Engineer: The target is a putative pterin-4-alpha-carbinolamine dehydratase: MSRLLTHEEIDRQLNDLPGWAVDGTQIVATFEAPDFPAAIRLVDEVALDAESMNHHPDIDIRWRSVRFVLSTHDQGGLTQLDVELAHQINQAADRIGAQPRG

The starting design is a 94-residue minibinder: DPDRLDVELRVLDETDDFLEVELEVVDEDGNVLATFRVRVEVDEDFEDYDIEVIELSDDYRVNVFIDEDEDGRPLYRFYPFYRDKFIKIIRQRN

Modelled complex:
């Protein structure tokens, strides 16, 4: 079980999460993969991580651009699970060669 | 390459609001690349904590976040990095 993060805890932890930004009660990042098959591989790797954590992002794929949105809906905000999955997404993006956009 | 590294944790000392651990970063062959001795003291509401790293490596660092388990006890999450790249999450409860 994870508790809601305070603004201070979120700000502190985002310092280690390049490409992620707060958007209301969510954190959001977009990655540009080298090509469309790489974008699909990124999504597939993230899906394994999400399933393992039983915590899942919203995913939008547009060609080689992949957008991830994280929140903990039943808590109405952000928890350490969101931060944890963001780390795993960044690690998968690094392996694939997808670069944060924005 | 952080994708090929692992981190092993050994508890040196613990109480309800204090944890001292040794973290070893190892490669695929089991060679120890870095060792941290990390002391964490947690305040009563788990929103603030002090970290002391006794052994330092220029290429490696570790961040800690303390969560609360269902019994109200600390759940320590360690986030080790190699050259600012995340390796893996390590979870330790008392």
């Amino acid at each position: 079980m994870s508790r809601l993060l305070t603004h201070e805890e979120i700000d502190r932890q985002l310092n280690d999460l390049p490409g992620w930004a707060v958007d209301g009660t969510q954190i959001v990042a977009t990655f540009e993969a080298p090509d469309f098959p790489a974008a699909i591989r990124l999504v597939d790797e993230v899906a394994l991580d999400a399933e393992s954590m039983n915590h899942h992002p919203d995913i939008d794929i547009r060609w080689r651009s992949v957008r991830f949105v994280l929140s903990t809906h039943d808590q109405g905000g952000l928890t350490q699970l969101d931060v944890e999955l963001a780390h795993q997404i960044n690690q998968a993006a690094d392996r694939i060669g997808a670069q944060p956009r924005g | 390459d952080p994708d090929r590294l692992d981190v092993e944790l050994r508890v040196l000392d613990e109480t309800d609001d204090f944890l001292e651990v040794e973290l070893e970063v190892v490669d695929e062959d089991g060679n120890v690349l870095a060792t941290f001795r990390v002391r964490v003291e947690v305040d009563e509401d788990f929103e603030d904590y002090d970290i002391e790293v006794i052994e330092l490596s220029d290429d490696y660092r570790v961040n800690v976040f303390i969560d609360e388990d269902e019994d109200g006890r600390p759940l320590y999450r360690f986030y080790p990095f190699y050259r600012d790249k995340f390796i893996k999450i390590i979870r330790q409860r008392n």

How does it sit?

Analyst: Its strands and loops lie against the target's helices and N-terminal loop. Binder Phe65, Tyr79, Phe81 and Phe86 supply aromatic packing, while binder Arg61, Arg77, Lys85 and Arg91 pair with acidic target residues. All structures and binding effects here are computed, and would need testing at the bench.

Engineer: What happens with p.Asp3His and p.Arg61Leu together?

Analyst: Predicted affinity is lower. Binder Asp3, in a loop, rests against target Arg95, and Arg61 on strand 5 forms a salt bridge with target Asp16. Leucine cannot keep that bridge, but the variant has no reliable placement, and neither swap can be blamed alone.

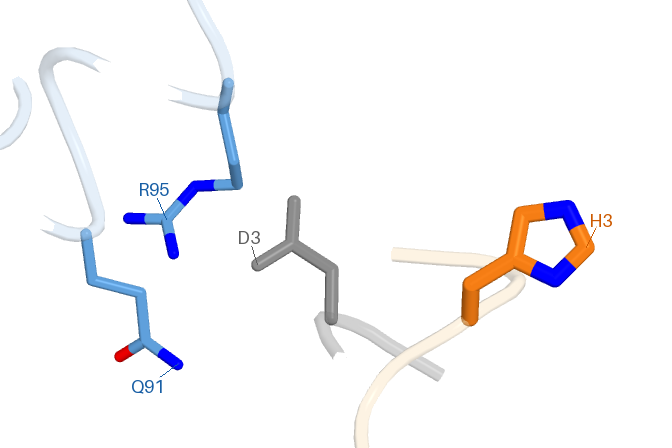
The p.Asp3His variant is overlaid on the earlier pose, with the old side chain gray, the new one orange, and target Gln91 and Arg95 blue. These views use one predicted model apiece and draw its polar contacts as dashes; the description keeps to bonds found in a majority of the models.

Engineer: And p.Tyr79Phe, on strand 6?

Analyst: It is predicted to weaken binding. The tyrosine hydrogen-bonds to target Gln80 and lies against target His87. Phenylalanine keeps the ring, so the hydroxyl probably matters, though the new contacts are uncertain.

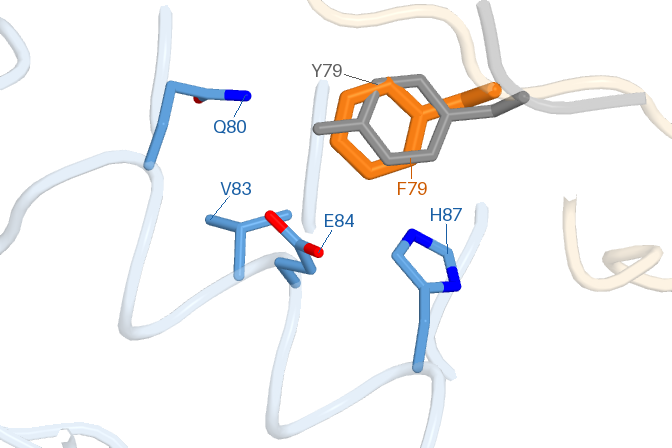
The p.Tyr79Phe swap is shown with target Gln80, Val83, Glu84 and His87.

Engineer: What about p.Phe86Ala, in a loop?

Analyst: That design is less likely to bind, by the model. Binder Phe86 leans on target His87, and its backbone hydrogen-bonds to target Gln91. No dependable pose emerges with alanine, which is presumably too small to replace the ring.

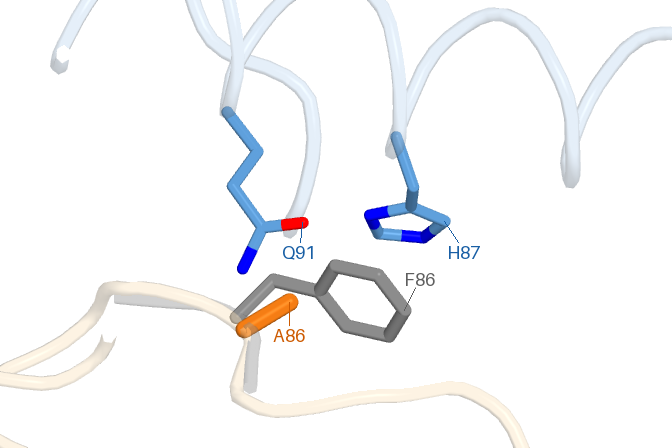
The p.Phe86Ala variant is overlaid on the earlier pose beside target His87 and Gln91.

Engineer: How does p.Arg91Asn fare, on strand 7?

Analyst: Predicted affinity is probably lower. The arginine forms a salt bridge with target Glu84, which short, neutral asparagine cannot reproduce. Where the variant sits is unclear.

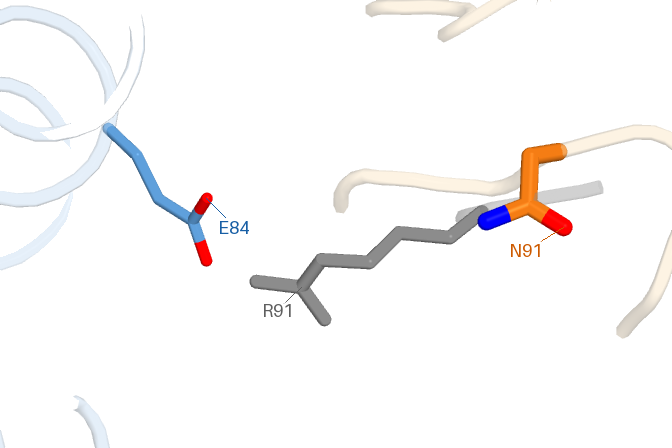
The p.Arg91Asn swap appears with target Glu84.

Engineer: And the loop swap p.Phe86Asn?

Analyst: Binding is predicted to weaken, with no trustworthy pose. A polar amide, like alanine, gives up the ring against target His87, suggesting that this site favors a broad packing surface.

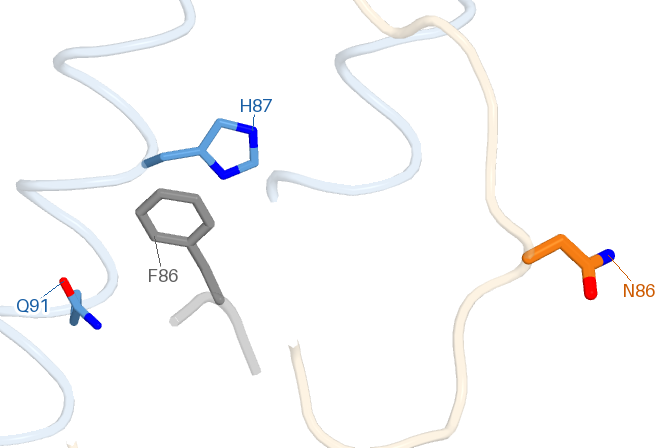
The p.Phe86Asn variant is laid onto the earlier pose near target His87 and Gln91.

Engineer: Next door, what does p.Lys85Asn do?

Analyst: It lowers predicted affinity. The lysine pairs with target Asp94, so losing its positive charge is a plausible cause, although asparagine's contacts are unresolved.

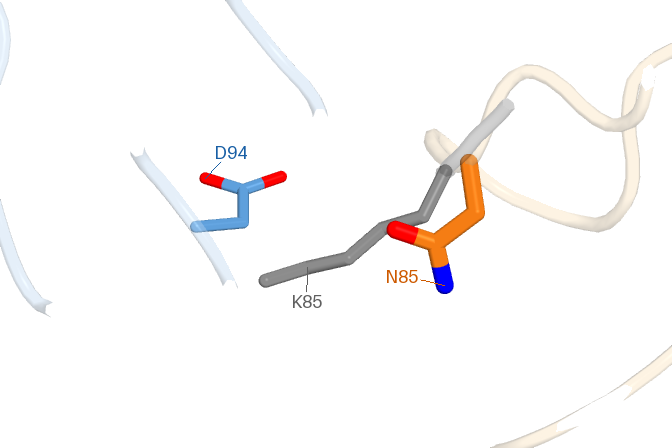
The p.Lys85Asn swap is drawn with target Asp94.

Engineer: What about p.Phe81Asn, on strand 6?

Analyst: By the model, binding is less likely. The ring sits against target Asp16 and His87. Asparagine likely covers less of that surface, and the variant cannot be placed reliably.

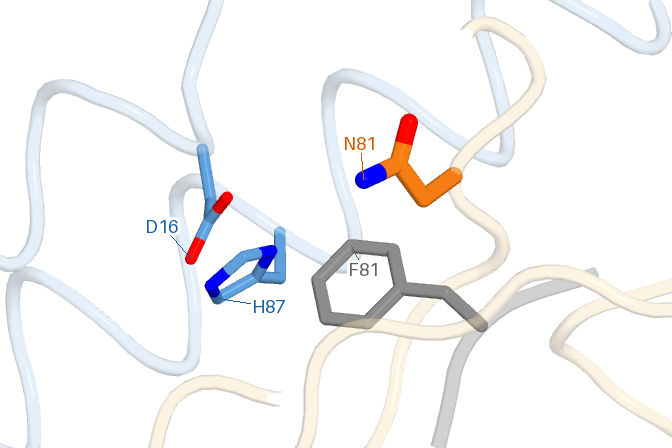
The p.Phe81Asn swap appears with target Asp16 and His87.

Engineer: And p.Asp3Arg, in the binder's opening loop?

Analyst: Predicted affinity is higher, and this becomes the working design. Aspartate rests against target Arg95, whereas arginine only grazes target Asp94 and Arg95. Elsewhere, binder Phe65 gains target Arg3, and binder Tyr79 gains packing and a hydrogen bond with target Glu84 but leaves His87. Binder Arg77 loses target Gln80. The benefit may be indirect, since the new arginine's contacts hardly explain it.

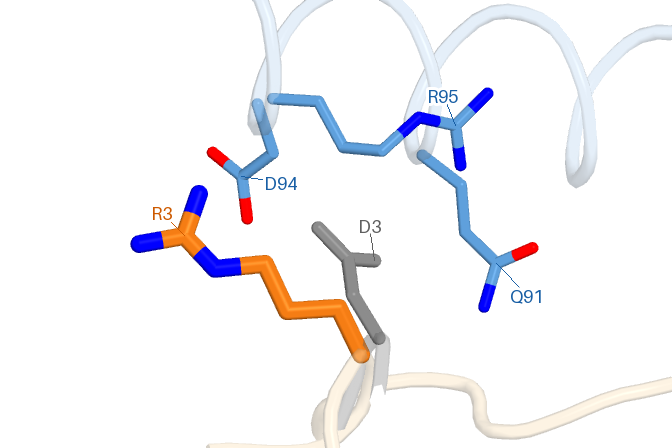
The p.Asp3Arg swap is shown with target Gln91, Asp94 and Arg95.

Engineer: From there, what does p.Tyr79Leu do?

Analyst: It is predicted to weaken binding, leaving the pose uncertain. The tyrosine now hydrogen-bonds to target Gln80 and Glu84. Leucine's side chain cannot, which again points to the hydroxyl.

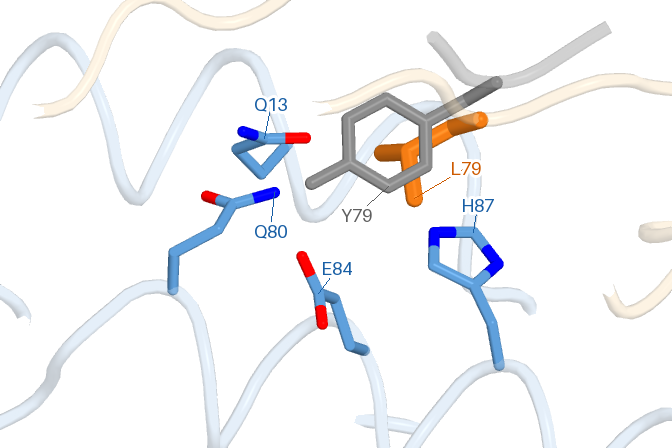
The p.Tyr79Leu swap appears with target Gln13, Gln80, Glu84 and His87.

Engineer: Suppose a step combines p.Arg3Trp, p.Tyr79Arg, p.Phe81His and p.Arg91Asn?

Analyst: Predicted affinity is far lower, and no credible pose emerges. The step replaces the rings facing target Asp16, Gln80, Glu84 and His87, removes a salt bridge to target Glu84, and alters the opening loop. The swaps' separate shares are unknown.

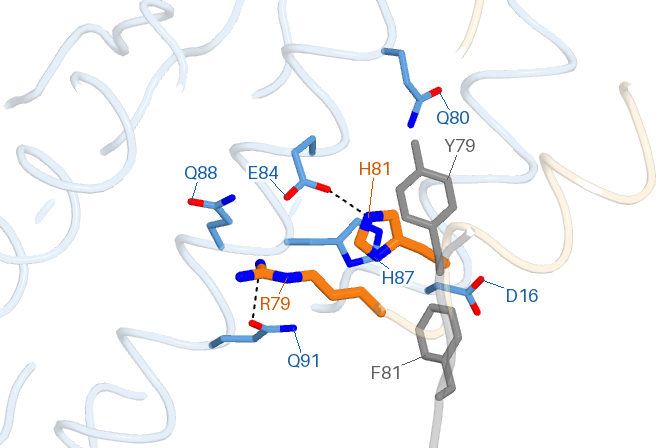
The p.Tyr79Arg and p.Phe81His swaps appear with target Asp16, Gln80, Glu84, His87, Gln88 and Gln91.

Engineer: What about p.Arg61Lys, on strand 5?

Analyst: The model makes this less likely to bind. Lysine keeps the charge, so the bridge to target Asp16 may depend on arginine's reach or forked tip. There is no firm pose to check that against.

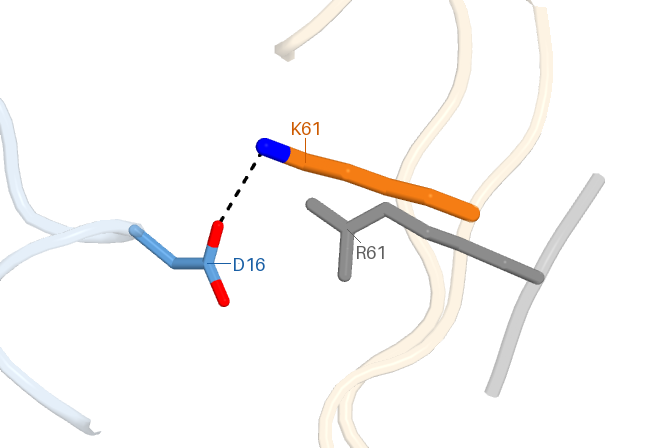
The p.Arg61Lys swap is drawn with target Asp16.

Engineer: And p.Phe65Gln, on the same strand?

Analyst: It is predicted to weaken binding greatly. The ring nestles against target Arg3, Leu5 and Gln80. Polar glutamine probably suits the greasy surface around that leucine poorly, though its placement is unresolved.

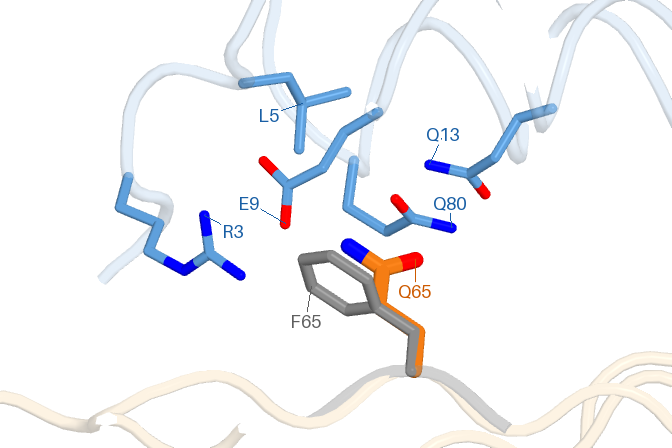
The p.Phe65Gln variant is overlaid on the earlier pose with target Arg3, Leu5, Glu9, Gln13 and Gln80.

Engineer: How about p.Asp50Gly with p.Ile51Leu, on strand 4?

Analyst: Predicted affinity is far higher, and both join the working design. Neither old residue has a steady target contact. Now binder Leu51 lies against target Arg12 and Gln13, while Gly50 brushes target Arg3 and Glu9. Binder Tyr49 gains a backbone hydrogen bond to target Arg3, and binder Val53 meets target Arg12, although binder Arg61 comes near that same positive residue. Leucine's shape may fit better, or removing an acid may ease the approach to target Glu9; the step cannot separate these.

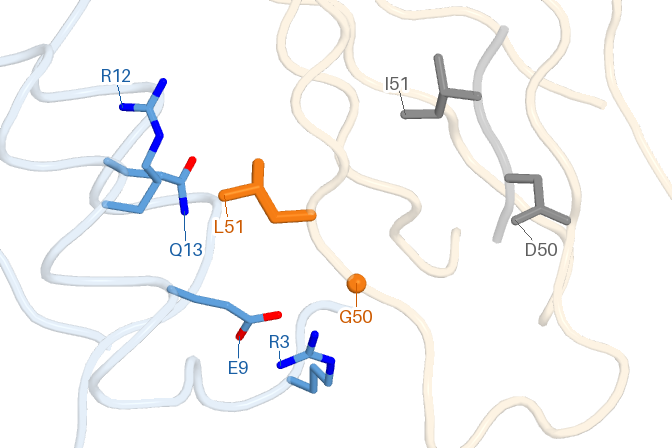
The p.Ile51Leu and p.Asp50Gly swaps appear with target Arg3, Glu9, Arg12 and Gln13, the old binder overlaid on the new pose.

Engineer: What follows from p.Ile66Leu and p.Tyr79Leu?

Analyst: Binding is predicted to weaken. Binder position 66, on strand 5, goes from no stable contact to skimming target Arg3. Binder Leu79 only grazes target Gln80, Glu84 and His87, losing tyrosine's hydrogen bond to Gln80. That fits its earlier result alone, though binder Val53 also leaves target Arg12.

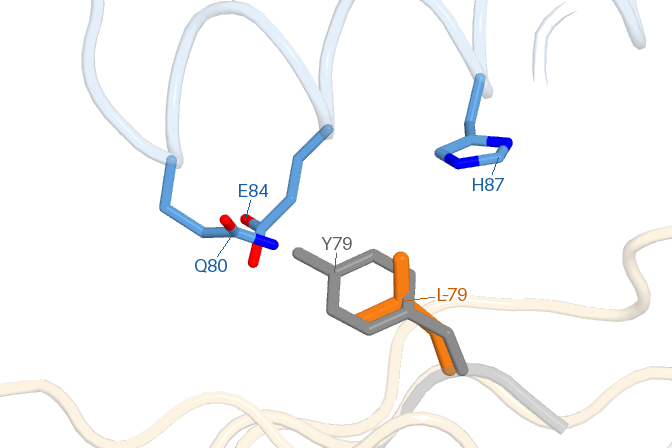
The p.Tyr79Leu swap is shown with target Gln80, Glu84 and His87.

Engineer: And p.Tyr79Leu with the loop swap p.Ile89Ser?

Analyst: Predicted affinity falls. Serine trades isoleucine's packing against target Glu84 and Gln88 for a hydrogen bond to Glu84. Binder Leu79 again makes only glancing contact, the likelier cause, and binder Tyr49 loses its backbone bond to target Arg3.

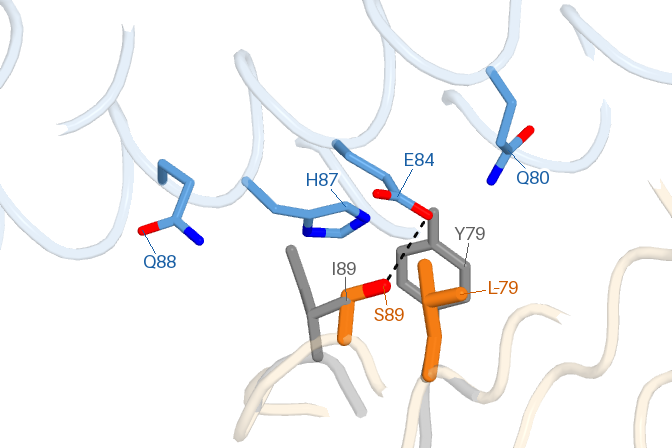
The p.Tyr79Leu and p.Ile89Ser swaps appear with target Gln80, Glu84, His87 and Gln88.

Engineer: What about p.Gly50Leu and p.Glu68Ile?

Analyst: This pair is less likely to bind, by the model. Binder Leu50 loses glycine's light touch on target Arg3 and Glu9. On strand 5, Glu68's backbone bonds to that of target Met1, which isoleucine merely brushes. Either loss could contribute.

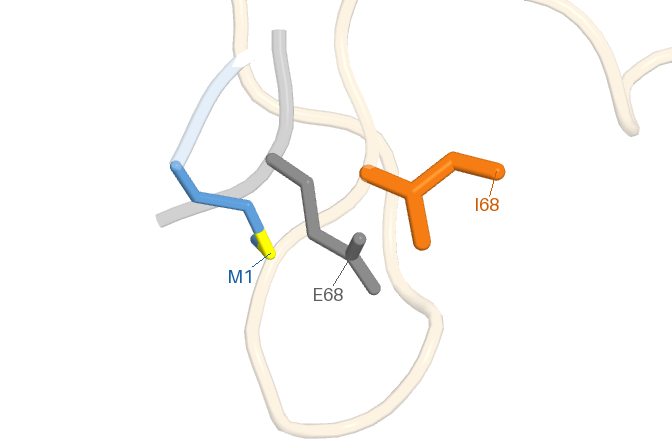
The p.Glu68Ile swap is drawn with target Met1.

Engineer: And a step with p.Phe46Pro, p.Phe65Val, p.Arg77Trp and p.Ile89Ser?

Analyst: It is predicted to strengthen binding, so all four enter the working design. Binder Pro46, in a loop, meets target Arg3, where phenylalanine has no lasting contact. Val65 stays hydrophobic against target Leu5 and Gln80, exchanging target Arg3 for Gln13. On strand 6, Trp77 trades a salt bridge with target Glu84 for packing against target Gln80, while Ser89 hydrogen-bonds to that glutamate in place of isoleucine's packing. Binder Ile66 and Asp67 gain hydrogen bonds to target Arg3 as binder Tyr49 loses its own. No swap earns the credit alone.

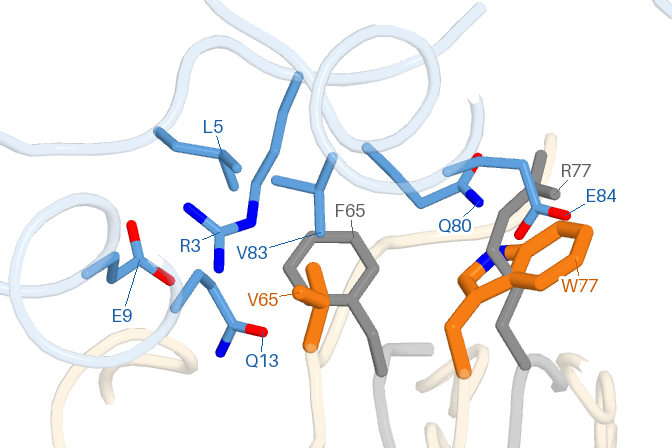
The p.Phe65Val and p.Arg77Trp swaps appear with target Arg3, Leu5, Glu9, Gln13, Gln80, Val83 and Glu84.

Engineer: What does p.Asp84Gly do, in a binder loop?

Analyst: Predicted affinity rises, and the swap is kept. Neither residue steadily touches the target, but binder Leu51 gains packing and a backbone hydrogen bond with target Glu9, and binder Val53 regains target Arg12. Glycine may let the loop settle differently, though local contacts offer no explanation.

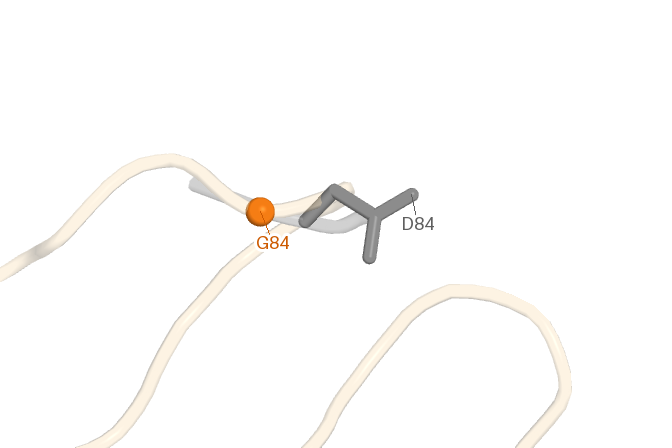
The p.Asp84Gly swap is shown with the old binder overlaid on the new pose and no target residue near enough to draw.

Engineer: Which design is best overall?

Analyst: This working design, whose predicted affinity is far higher than the start's, with a confidently modelled interface: DPRRLDVELRVLDETDDFLEVELEVVDEDGNVLATFRVRVEVDEDPEDYGLEVIELSDDYRVNVVIDEDEDGRPLYWFYPFYRGKFIKSIRQRN

It carries p.Asp3Arg, p.Phe46Pro, p.Asp50Gly, p.Ile51Leu, p.Phe65Val, p.Arg77Trp, p.Asp84Gly and p.Ile89Ser.

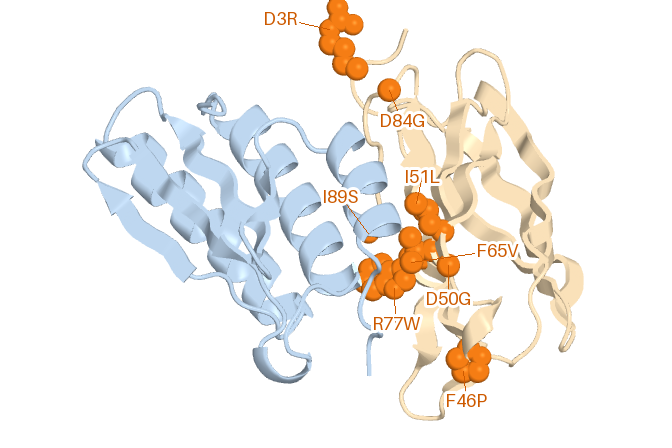
The whole final complex shows the target pale blue, the binder pale orange, and side chains changed from the start as orange spheres.

Engineer: So what does this target want from a binder?

Analyst: The predictions favor binder Tyr79, with its hydroxyl toward target Gln80 and Glu84, and aromatic rings at binder 81 and 86 against target His87. Target Asp16 is served by binder Arg61 and Asn63. Binder 65 suits a hydrophobic side chain, with valine accepted alongside Pro46, Trp77 and Ser89. Binder Gly50 and Leu51 together extend the interface along target Glu9, Arg12 and Gln13, while binder Arg3 and Gly84 seem to help indirectly.

On the binder, the predictions argue against removing the hydroxyl at 79, shrinking the rings at 81 or 86, putting glutamine at 65 or asparagine at 85, and assuming that lysine can stand in for Arg61.